User: The target is ThiS, a sulfur carrier protein from Shewanella. Where does this nanobody meet it?

Target: MKVRQVVNEGITVIEIHINGEPHQLAATISLTKLLKARHIEPQSIAVVVNEIIIPRSQWPQHQCEMGDVIELFSAVAGG

Starting nanobody: EVQLVESGGGLVQPGGSLRLSCAASGRTGSIYYMGWFRQAPGQEREFVALIALKDDSTDYSDSAKGRFTISRDNAKNTVYLQMNSLKPEDTGVYFCAAIIRGPRPYAYWGQGTQVTVSS

Computed backbone of the complex, before any changes:
């Protein structure tokens, strides 16, 4: 698990990694909201957080937290 | 390099069953997850099922849940998809995927096996 804390100009942000790239969040959000924000069709992917498959029935309740390593697996989701 | 070979596709009547197999060969030691995606003509490839090789945890698409079961043979780097209660909308090419451990996940894909559900 890669954890990176970022403190910038007195603002605390949550940093997660999605498919190897860092992403900044202002607050925790659910996997469902994360996918909607990225315009990802749920039918096209599987989601793994910190090496644990997260079943899609749990996505609305699963909150993304500081240091999460999220892997999205899709045939059409290039980098 | 990892090579994936799918088998088990065919023509089946609605309500029938098929069992797909996917054998991984080559440098398989970095494989974390194996799974199945499918593609109907004119459609994007969609997720069907995924299994973690570490602990056999799984996820299924909404259309597969309750009808399809992913499983694996620990000794042979082979995964299976048992497909029951097949419907015409399950028709398509089924692709095996092997997902590689690393900071940027990468997938190897098989060539696919055709599944046709038709009366």
């Amino acid at each position: 698990m890669k954890v990176r804390q970022v403190v910038n100009e007195g603002i605390t942000v949550i940093e997660i990694h999605i498919n190897g790239e860092p992403h900044q969040l202002a607050a925790t959000i659910s996997l469902t909201k994360l996918l909607k924000a990225r315009h990802i069709e749920p039918q096209s992917i599987a989601v793994v957080v910190n090496e644990i498959i997260i079943p899609r029935s749990q996505w609305p309740q699963h909150q993304c937290e500081m240091g999460d390593v999220i892997e999205l697996f899709s045939a059409v989701a290039g980098g | 390099e990892v090579q994936l070979v799918e088998s088990g596709g065919g023509l089946v009547q609605p309500g029938g069953s098929l069992r797909l197999s996917c054998a991984a060969s080559g440098r398989t030691g970095s494989i974390y997850y194996m799974g199945w995606f499918r593609q109907a003509p004119g459609q994007e490839r969609e997720f069907v099922a995924l299994i973690a090789l570490k602990d056999d945890s799984t996820d299924y698409s909404d259309s597969a849940k309750g009808r399809f079961t992913i499983s694996r043979d620990n000794a042979k780097n082979t995964v299976y998809l048992q497909m029951n209660s097949l419907k015409p909308e399950d028709t398509g090419v089924y692709f095996c995927a092997a997902i590689i451990r690393g900071p940027r996940p990468y997938a190897y894909w098989g060539q696919g096996t055709q599944v046709t559900v038709s009366s």

Advisor: It covers a hydrophobic patch formed by target A46, V48, I53 and F73, along with the charged target residues E51 and R56. All structures and binding outcomes here are computed rather than measured.

User: Could D59M cost the binder some of its grip?

Advisor: Yes, the predicted grip loosens. In CDR2, binder D59 rests against target P55, forms a salt bridge with target R56 and hydrogen-bonds to its backbone. The mutant cannot be placed reliably, but losing the carboxylate probably matters. The starting design stays.

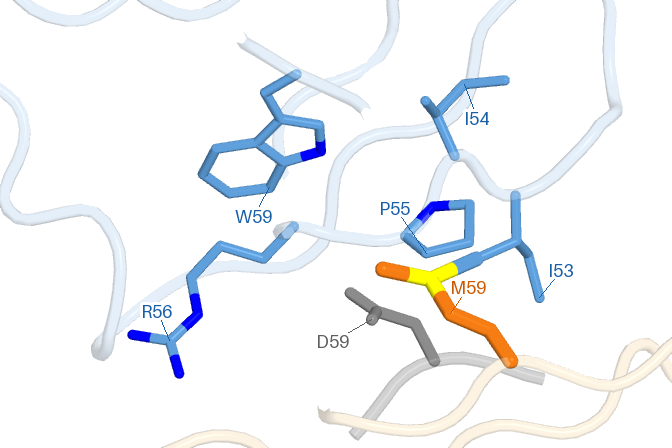
D59M beside target P55 and R56, with the old side chain gray, the new one orange and target residues blue. Dashes in these pictures mark polar contacts in a single prediction; the text counts only contacts that most of the models share.

User: Would I51V+D59S count as affinity-maturing?

Advisor: No, it erodes predicted affinity. Binder I51 only grazes target I53, whereas serine at 59 removes the charge facing target R56. That makes D59S the likelier cause, though the substitutions come together and no dependable pose emerges.

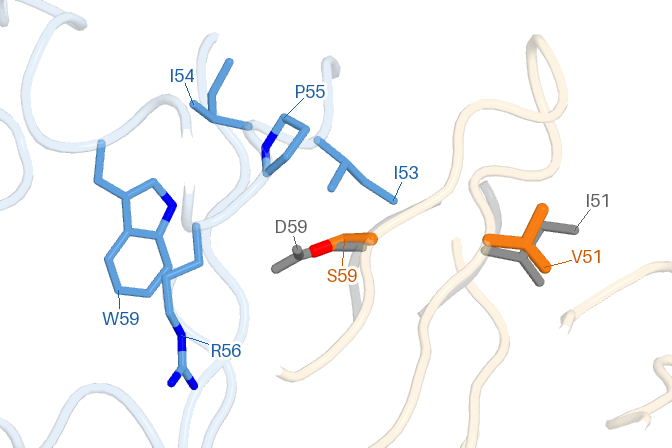
I51V+D59S near target I53, P55 and R56.

User: Is Y33F+L50A a stronger or weaker binder than the starting design?

Advisor: Stronger, by prediction, and it becomes the best design so far. In CDR1, F33 gives up tyrosine's hydrogen bond to the target E51 backbone, keeps target V48, I53 and F73, and adds A46. In CDR2, leucine lies against target A46 and I53, while A50 merely brushes I53.

Binder Y32 loses its hydrogen bond to target E51, but binder S57 gains one to the target I53 backbone, and binder D55 meets target I52. Less bulk may let CDR2 settle closer, though neither substitution can be credited alone.

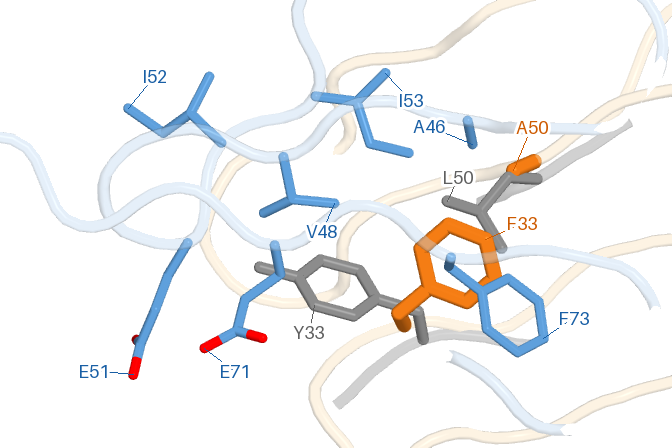
Y33F+L50A among target A46, V48, E51, I53 and F73.

User: Would adding Y32R outcompete that design?

Advisor: Yes, the predictions suggest it would, so it is kept. Binder Y32 skims target V48, E51 and E71, and arginine skims only E51. Binder A50 gains contact with target F73, while binder R101 loses its salt bridge to target E51. A positive charge may suit this acidic neighborhood, but the contacts offer no clear explanation.

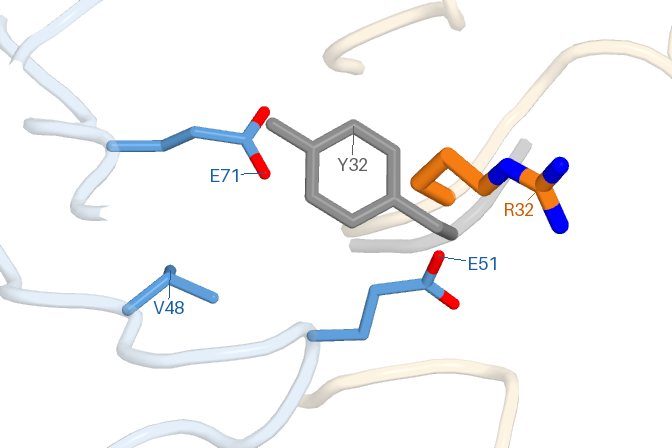
Y32R near target V48, E51 and E71.

User: Does G35D+P105L cost us anything in binding?

Advisor: Yes, a great deal of predicted binding is lost. Binder G35, in CDR1, lies just within reach of target F73, and binder P105, in CDR3, sits against target N19 and E71. The mutant has no reliable pose. Burying a charge beside the aromatic ring could be costly, though leucine may contribute.

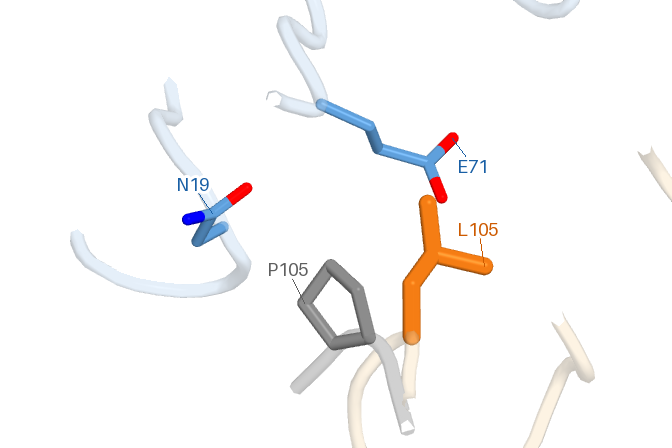
P105L laid onto the earlier design's pose, beside target N19 and E71.

User: Could S57N loosen the binder's grip?

Advisor: Yes, the modelled grip loosens. Asparagine preserves this CDR2 position's hydrogen bond to the target I53 backbone but loses serine's packing there. Binder D55 also parts from target I52, and binder R104 loses a salt bridge to target E21. Serine seems to fit more snugly.

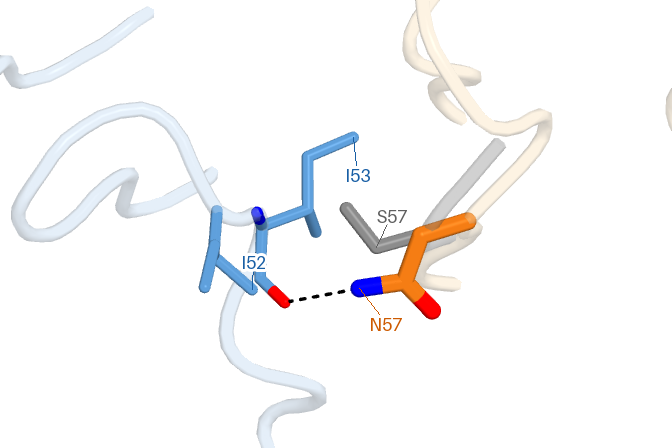
S57N beside target I52 and I53.

User: Would G35N be an affinity-maturing change?

Advisor: No, computed affinity falls sharply. Asparagine presses on target F73, which glycine hardly reaches, but binder A50 loses that ring and binder F47 loses target S44. Together with the G35D mutant, this suggests there is little room for a side chain.

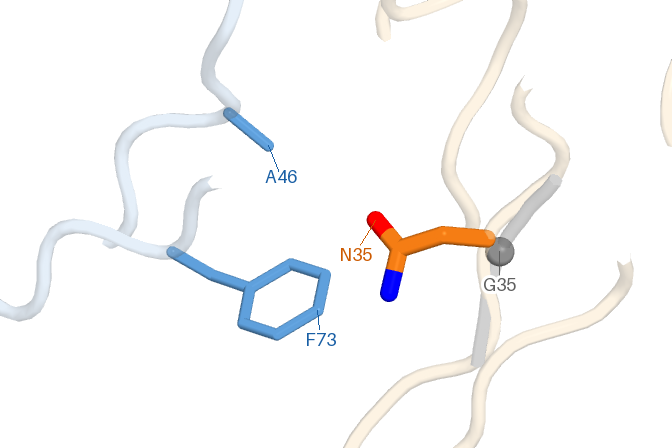
G35N beside target A46 and F73.

User: Which describes T58V, stronger or weaker than the best design so far?

Advisor: Neither; it is predicted to bind about equally and is not kept. Both side chains at this CDR2 position only graze target I53 and P55. The salt bridge from binder R104 to target E21 disappears without evident cost.

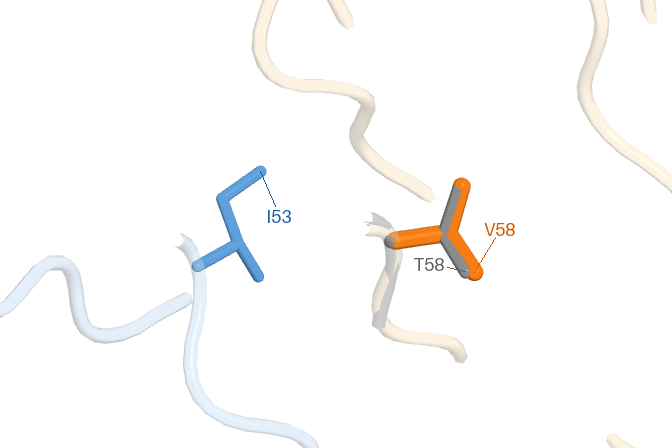
T58V near target I53.

User: Would D55S+P105F outcompete the best design so far?

Advisor: Plausibly not; they are modelled as evenly matched, so neither substitution is retained. Serine trades aspartate's packing against target I52 for light contact with E51 and I52. Phenylalanine leaves proline's partners, target N19 and E71, and brushes target L72, F73 and S74. The old contacts appear dispensable, unless the effects offset each other.

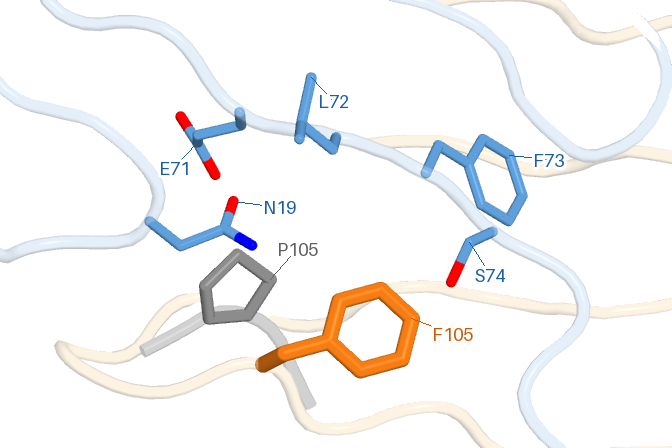
P105F with target N19, E71, L72, F73 and S74.

User: Is there any binding cost to S57A+P105A?

Advisor: Yes, the predicted loss is large. Binder A57 lacks the hydroxyl that bonds to the target I53 backbone, and binder A105 scarcely reaches target N19 and E71. Since the previous mutant tolerates replacing proline, the missing hydrogen bond is the likelier cause, though it is not isolated.

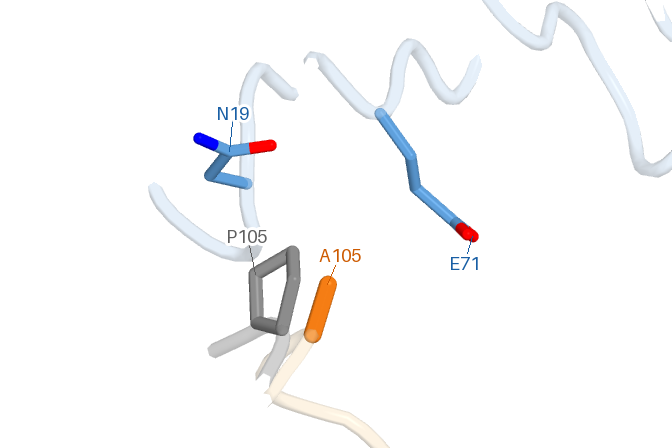
P105A beside target N19 and E71.

User: Could F33Y+M34G+I51K+S57R cost some grip?

Advisor: Yes, a looser grip is expected. Binder Y33 regains its hydrogen bond to the target E51 backbone, but R57 exchanges serine's bond to target I53 for packing against I52. Binder G34 loses methionine's faint contact with target F73, and K51, like isoleucine, just brushes target I53. Binder positions 34 and 51 usually face the nanobody core, so the fold may suffer too.

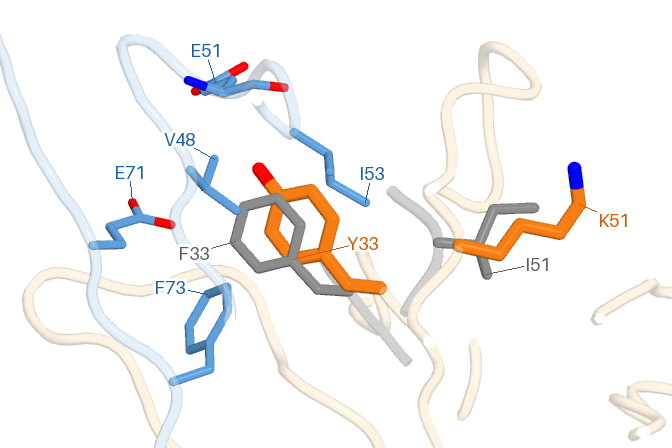
F33Y+I51K near target V48, E51, I53 and F73.

User: Would D55N+T58I mature affinity?

Advisor: Yes, predicted affinity improves, making this the best design so far. Binder position 55 switches from packing against target I52 to hydrogen-bonding with the target E51 backbone, and binder S57 picks up target I52. Binder I58 stays as marginal to target I53 and P55 as threonine. Removing a negative charge near target E51 may help, but neither substitution is tested alone.

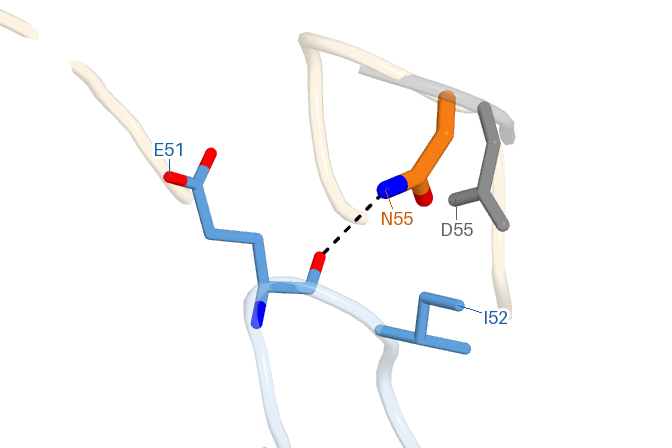
D55N beside target E51 and I52.

User: Is N55S+D59S stronger or weaker than that design?

Advisor: Far weaker, according to the prediction, with no trustworthy pose. It removes both the amide that bonds to the target E51 backbone and the carboxylate paired with target R56. Every mutant replacing binder D59 fares worse, which points to that charge.

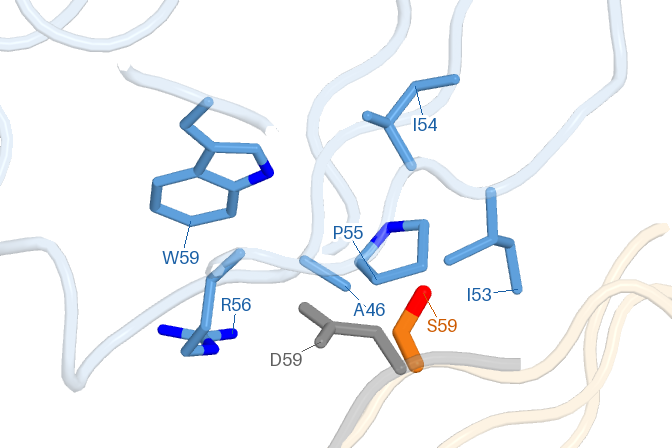
D59S laid onto the earlier design's pose, near target P55 and R56.

User: Would A50M outcompete the best design so far?

Advisor: Probably not; predicted binding is about even, and alanine stays. Methionine keeps target F73 and adds A46 and I53. Meanwhile binder F37 and A97 lose target F73 as binder P105 gains it, so the bulk seems mainly to redistribute packing.

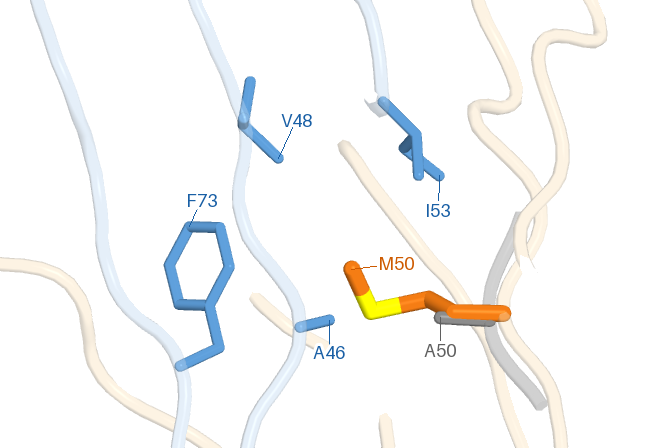
A50M among target A46, V48, I53 and F73.

User: Does K54T cost us any binding?

Advisor: No, computed binding holds, though the mutant is not adopted. Binder K54, in CDR2, forms a salt bridge with target E51, while threonine makes no lasting contact. The bridge may contribute little, as is common for solvent-exposed ones.

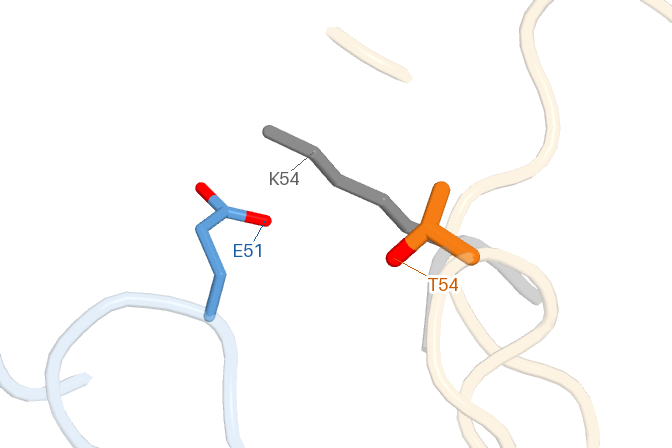
K54T near target E51.

User: Could G29S+A52S+K54T+A107P weaken the grip?

Advisor: No, the predicted grip tightens, and the set is kept. In CDR3, P107 lies against target F73, where alanine has no steady contact. Binder position 29 stays clear of the target, S52 loosens alanine's contact with target I53, and T54 drops the bridge to target E51. Proline's new packing is a plausible cause, but it is not isolated.

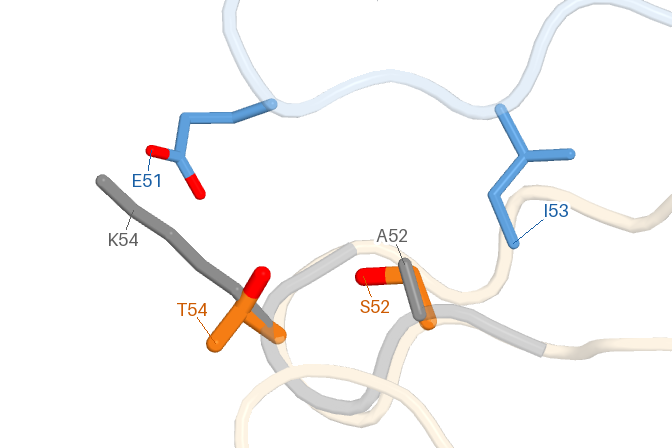
A52S+K54T near target E51 and I53.

User: Which design is best overall, and what does this target want?

Advisor: The best carries G29S+Y32R+Y33F+L50A+A52S+K54T+D55N+T58I+A107P and is predicted to bind far better than the start, with a confidently modelled interface.

Final nanobody: EVQLVESGGGLVQPGGSLRLSCAASGRTSSIRFMGWFRQAPGQEREFVAAISLTNDSIDYSDSAKGRFTISRDNAKNTVYLQMNSLKPEDTGVYFCAAIIRGPRPYPYWGQGTQVTVSS

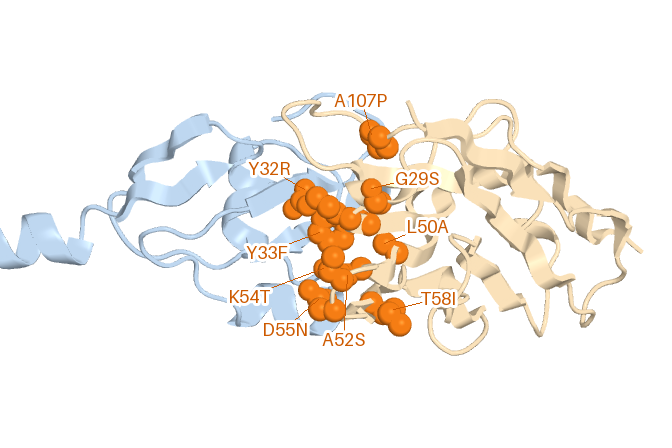
The final complex, with the target pale blue, the binder pale orange and side chains that differ from the start as orange spheres.

The predictions favor hydrophobic cover for target F73, supplied by binder F33, F37, A50, A97, I99 and P107, with the aromatic F33 also spanning target V48 and I53. Binder framework residues F47, Y60 and W109 add contacts at target Q43, R56 and A75 respectively, though no substitution tests them.

Around that center, they favor aspartate at binder 59 for target R56, and a small hydrogen-bonding serine at 57 for the target I53 backbone. Binder N55 offers a neutral amide to the target E51 backbone, and binder R32 ends up forming salt bridges with target E51 and E71.

Binder positions 50, 54 and 58 tolerate some variety. The predictions argue against removing the charge at 59, replacing serine at 57, or crowding target F73 with a polar side chain in place of binder G35.